Engineer: A tryptophan sits in a target loop, its broad ring lying against the binder's second helix. It belongs to an MmcQ/YjbR family DNA-binding protein from Oscillospiraceae, and the design is a 67-residue minibinder.

Target: MDFRSPDRDAVLNHAEEAFGDQPEYLWMKFPRDAVLRHRDNAKWYALVLEVPRCKVGLEGEGMVDILDVKCDPILIGSLLHERGFRPAYHMNKANWITILLDGSLPEDQVFDLLHLSFELTRKKR

Starting binder: MLTVEDVKKYLKKLISKDDAREFIIVLQSFYDDFDVDDPNEKFTVKEVKKFLKEGAGYTDEQIKDLN

In silico complex, binder last:
Amino acid sequence: MDFRSPDRDAVLNHAEEAFGDQPEYLWMKFPRDAVLRHRDNAKWYALVLEVPRCKVGLEGEGMVDILDVKCDPILIGSLLHERGFRPAYHMNKANWITILLDGSLPEDQVFDLLHLSFELTRKKR
Amino acid sequence: MLTVEDVKKYLKKLISKDDAREFIIVLQSFYDDFDVDDPNEKFTVKEVKKFLKEGAGYTDEQIKDLN
Repeated sequence: MDFRSPDRDAVLNHAEEAFGDQPEYLWMKFPRDAVLRHRDNAKWYALVLEVPRCKVGLEGEGMVDILDVKCDPILIGSLLHERGFRPAYHMNKANWITILLDGSLPEDQVFDLLHLSFELTRKKR
Repeated sequence: MLTVEDVKKYLKKLISKDDAREFIIVLQSFYDDFDVDDPNEKFTVKEVKKFLKEGAGYTDEQIKDLN
């Protein structure tokens, strides 16, 4: 049996279940592109985008889904050695990382990184 | 020194209108990096160039006219 890897729907559903957040769709030309952000401080903690494979260093034609999350720079340095991670697509490469939603990464790892981004960006009292 | 509006105007010049997704994401990334809460905040040219080069991935040639 193969391990489970999340697709875009699994990521968005998990954010609703874990954080109570609904995705926002900001681009008419890119209606599948979703932003997740905190309701209290409006900070973005994740983007779920459909991008050309060539834009994230993948071979072949066509599109791939990605997840951008905020991430500690030291952890970014480690993760970029692993398959399934890329320098951040459009977000600051020093503080964000791109996660490929292409079947290569286990669900637990993807959700752990989403939770870390949520915590890094939340309002602290 | 550059204001938030100066940075926004520069990004509009730097990023093609055909790249509306890129402009919004890069601008949000700037707000995130600098923790911008006050529209009157000011930034050095050096800080903004570092963000554009190291964060957003533009080359020195692309951003050389920011002053």

Analyst: That is the target's W27. Every structure here is computed, and every effect on binding is a judgement from a prediction, with nothing measured.

Engineer: The first trial makes I25F and D33P in helix 2. Binder I25 nestles among target W27, L47, H90 and M91, while binder D33 hydrogen-bonds to target N92 and N95. What happens?

Analyst: A large predicted loss, with no reliable placement of the binder. The ring may crowd the pocket, or proline may distort the helix.

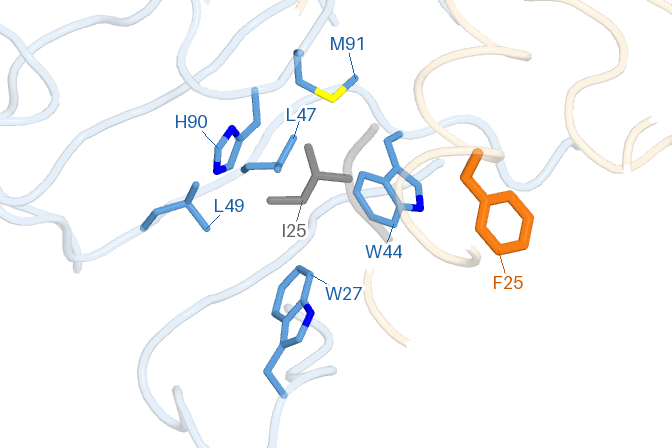
I25F, overlaid on the earlier pose, near target W27, L47 and M91, with the old side chain gray, the new orange and target residues blue. These views use one predicted model apiece and draw its polar contacts as dashes; the text goes by what most predictions agree on, which may be fewer bonds.

Engineer: What about I25M with Q28E? Binder Q28 rests against target W44.

Analyst: It ranks far below the start. The binding mode becomes uncertain, leaving no contacts to explain why.

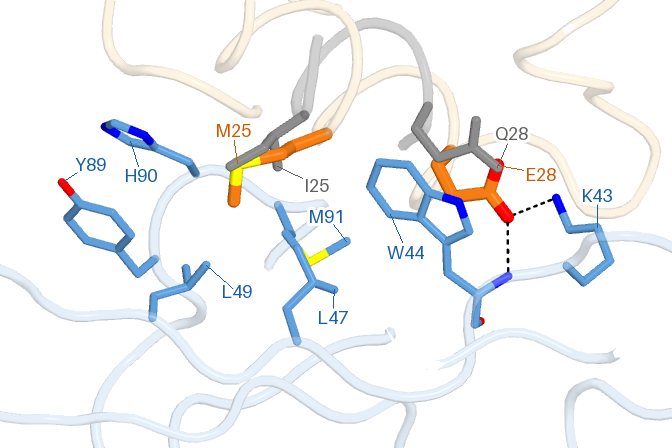
I25M and Q28E with target W44, L47, L49 and M91.

Engineer: And E22R with I25V? Binder E22, in helix 2, leans on target H90.

Analyst: The modelled interface deteriorates badly and has no dependable arrangement. Charge reversal or an underfilled pocket could be responsible.

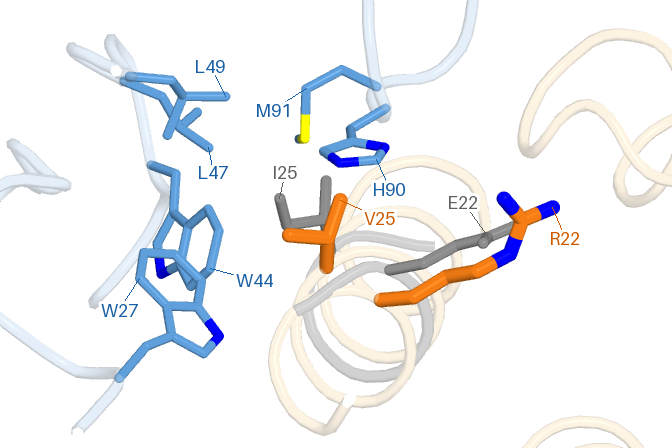
I25V and E22R with target W27, L47, H90 and M91.

Engineer: Take R21W, E22Y and I25H together. Binder R21 lies against target W27 and F30, forms a salt bridge with target D33, and hydrogen-bonds to Y89 and the E50 backbone.

Analyst: It is predicted to bind far more weakly, with no trustworthy pose. Losing arginine's polar network is plausibly costly, though three new rings obscure the cause.

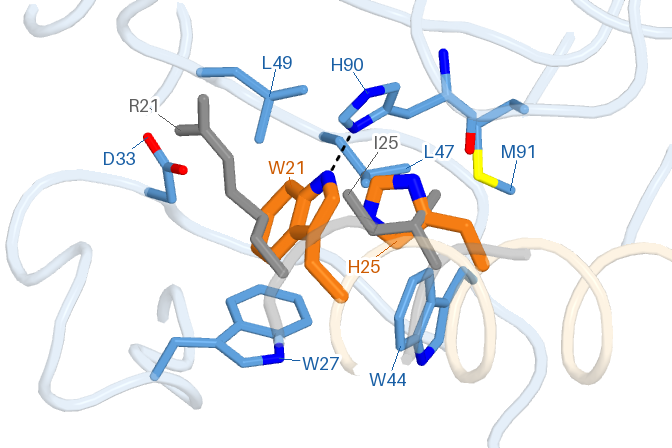
I25H and R21W with target W27, D33, L47 and M91.

Engineer: A20P falls in the loop before helix 2, where alanine only grazes target W27. How does it fare?

Analyst: It ranks higher and becomes the running best. P20 meets target F30, binder D19 gains hydrogen bonds to target Y89 and H90, and binder V26 reaches H90, although R21 loses its bond to Y89. Proline probably stiffens the loop while giving the aromatic ring a nonpolar partner.

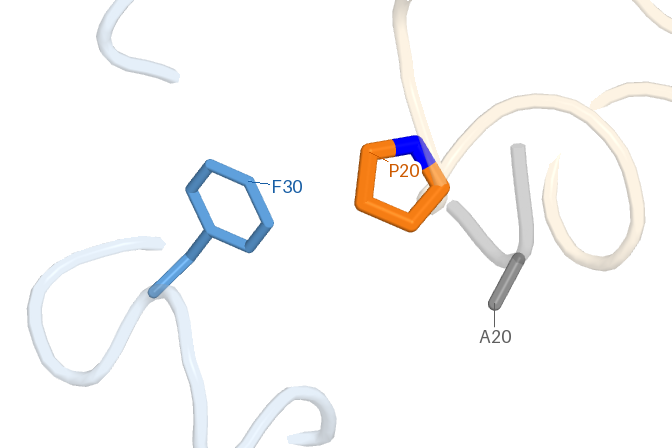
A20P beside target F30.

Engineer: From there, P20N alters that F30 contact, and F51M replaces a helix 3 ring touching target N92. The result?

Analyst: A large predicted loss, and no convincing placement. Both changes remove a ring from the interface, so either could matter.

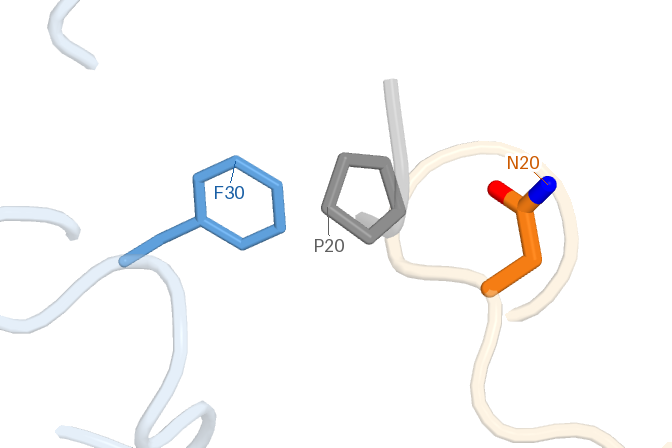
P20N beside target F30.

Engineer: What of P20D with S29V? Binder S29, in helix 2, touches target M91 and hydrogen-bonds to the N92 backbone.

Analyst: This ranks far lower, its pose unresolved. Valine cannot make serine's side-chain hydrogen bond, and aspartate is probably a poor neighbour for target F30.

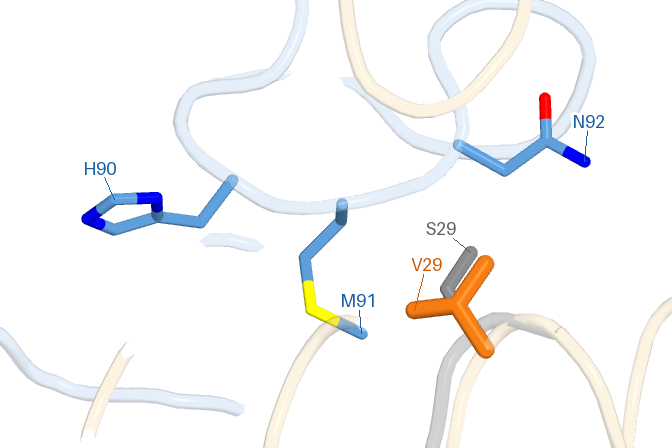
S29V with target H90, M91 and N92.

Engineer: Consider E22L and I24Y. E22 touches target H90, and I24 spans target W27 and W44.

Analyst: The modelled interface deteriorates sharply. L22 contacts target Y89 and H90, but Y24 reaches only W27, and binder D19 loses its bond to H90. The added nonpolar contact may not compensate for those losses.

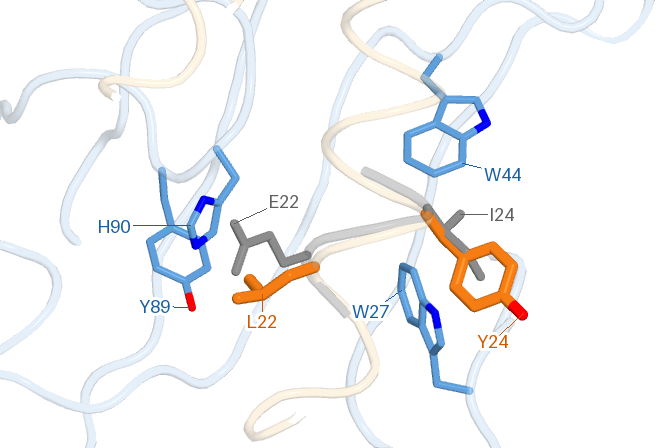
I24Y and E22L with target W27, W44, Y89 and H90.

Engineer: And E22D with I24E, at the same positions?

Analyst: A predicted loss. D22 hydrogen-bonds to target H90, but E24 keeps only W44, and binder D19 loses both its hydrogen bonds. The shorter acid may compete with D19, or a charge may sit poorly beside the tryptophans.

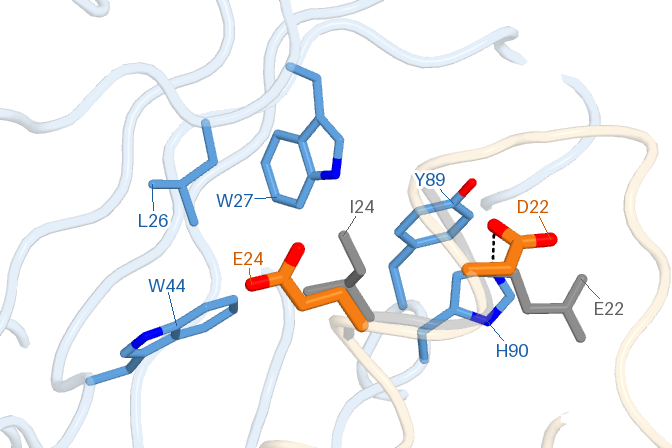
I24E and E22D with target W27, W44, Y89 and H90.

Engineer: What does I24P alone do to that contact with both tryptophans?

Analyst: It ranks about level, so the running best stands. P24 touches only target W27, binder R21 regains target Y89, and V26 leaves H90. Proline is probably tolerated because it lies near the helix's start.

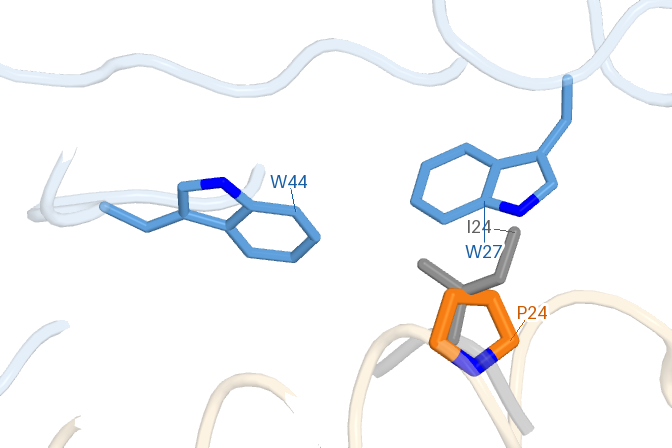
I24P with target W27 and W44.

Engineer: How about R21Q? The arginine holds target W27, F30, D33 and the E50 backbone.

Analyst: Binding is predicted to weaken. Glutamine keeps both aromatic contacts, but the salt bridge becomes a hydrogen bond and the E50 link disappears. Binder D19 loses its bonds and P20 leaves target F30, suggesting that arginine's reach and charge also position the preceding loop.

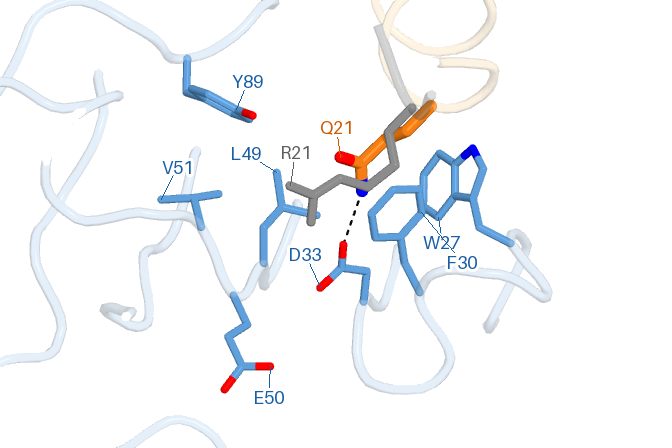
R21Q with target W27, F30, D33 and E50.

Engineer: Now I25M comes with A56V. I25 occupies the pocket by target L47, while A56, in helix 3, brushes target H90 and K93.

Analyst: The modelled interface improves, and both changes carry forward. M25 keeps isoleucine's partners and adds target L49, while V56 only skims K93. Binder S29 gains target N92, though I24 leaves W27 and V26 leaves H90. Methionine's flexible length may fill the pocket better, but its share is not isolated, and it fared badly with Q28E before P20 was present.

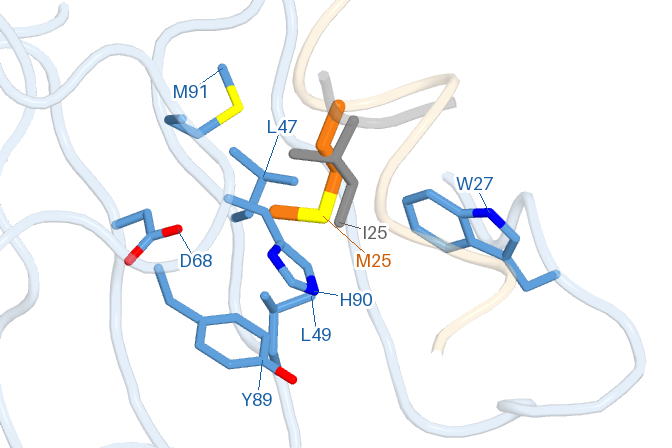
I25M with target W27, L47, L49 and M91.

Engineer: Suppose M25I restores isoleucine in that pocket, with E22L beside target H90?

Analyst: That ranks much lower. I25 falls short of target L49, and although L22 touches H90, binder D19 loses its hold there. That bond also vanished in the earlier E22L trial, so leucine may disturb it.

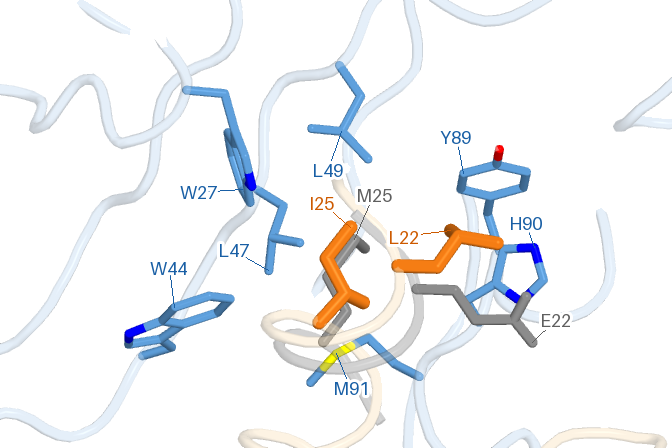
M25I and E22L with target L47, L49, Y89 and H90.

Engineer: What about Q28E with E41D? Q28 rests on target W44, and E41 is a loop residue without lasting target contact.

Analyst: A predicted gain, making this the running best. E28 adds a hydrogen bond to the target's W44 backbone, binder D32 gains a salt bridge to target K43, and I24 returns to W27. D41 stays off the interface, so glutamate is the likelier contributor. Both halves of the unsuccessful I25M and Q28E pair are now present, which suggests the surrounding sequence matters.

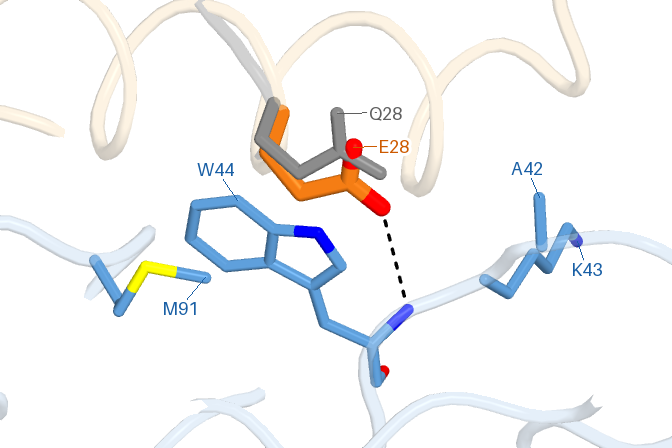
Q28E with target K43 and W44.

Engineer: Take E22R with D32Y. E22 touches target H90, and D32, in helix 2, forms salt bridges with target K43 and K70.

Analyst: It is predicted to bind much more weakly. R22 still meets H90, and Y32 contacts both lysines, T121 and the L120 backbone. Binder D33 picks up K70, but position 32's salt bridges and E28's backbone bond are gone. Removing two acids probably costs more than the ring supplies.

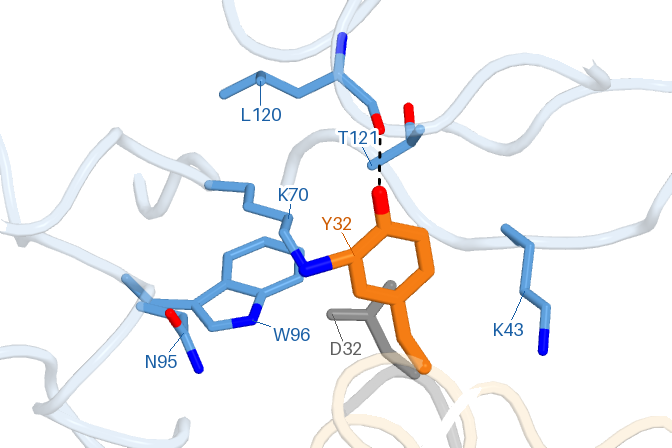
D32Y with target K43, K70, L120 and T121.

Engineer: And I24P, D33S and I63V? I24 touches target W27 and W44, binder D33 bonds to target N92 and N95, and I63, in a loop, has no persistent contact.

Analyst: This ranks higher, and all three are kept. P24 retains W27, S33 retains N92, and V63 stays clear of the target. New hydrogen bonds join the backbones of binder P20 and V56 to target W27 and K93 respectively, and binder D32 to target W96. Binder D35 loses its salt bridge to K43, and S29 some contact with N92. The binder may seat better, but no single change earns the credit.

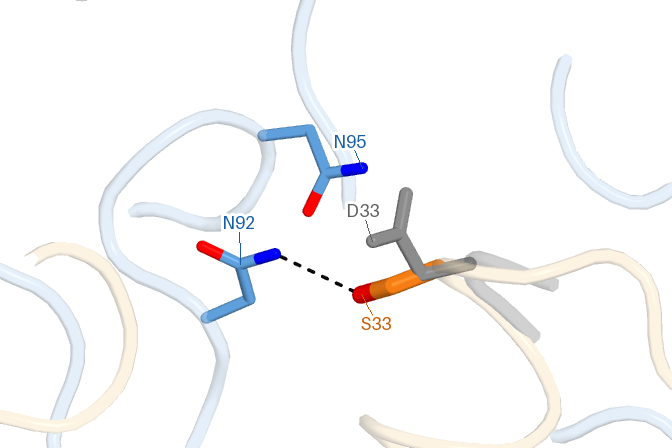
D33S with target N92 and N95.

Engineer: Which design comes out best overall?

Analyst: That one, carrying A20P, I24P, I25M, Q28E, D33S, E41D, A56V and I63V. It ranks far above the start, with a confidently predicted interface.

Final binder: MLTVEDVKKYLKKLISKDDPREFPMVLESFYDSFDVDDPNDKFTVKEVKKFLKEGVGYTDEQVKDLN

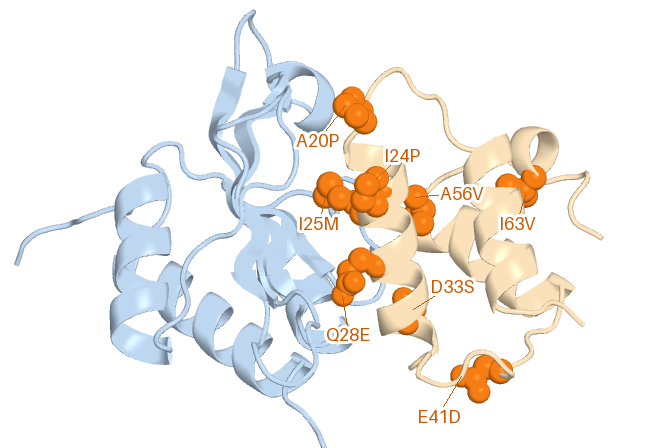
The final complex, with the target pale blue, the binder pale orange and side chains that differ from the start as orange spheres.

Engineer: So what does this target want from a binder?

Analyst: The predictions favor an interface carried by helix 2 and the loop before it. They prefer proline at binder position 20 against target F30, arginine at 21 reaching target D33 and E50, and aspartate at 19 bonding to target Y89 and H90. With P20 in place, they favor methionine at 25 in the pocket of target W27, L47, L49 and M91, and glutamate at 28 by target W44.

An acid at 32 suits target K43 and K70, small polar residues at 29 and 33 suit N92, and isoleucine or proline at 24 suits W27. Helix 3 adds F51 against target N92 and backbone bonds to K93.

The predictions argue against shortening R21. More tentatively, since these changes came in combinations, they disfavor replacing E22, polar residues at 20, tyrosine or glutamate at 24, aromatic rings or valine at 25, and tyrosine at 32.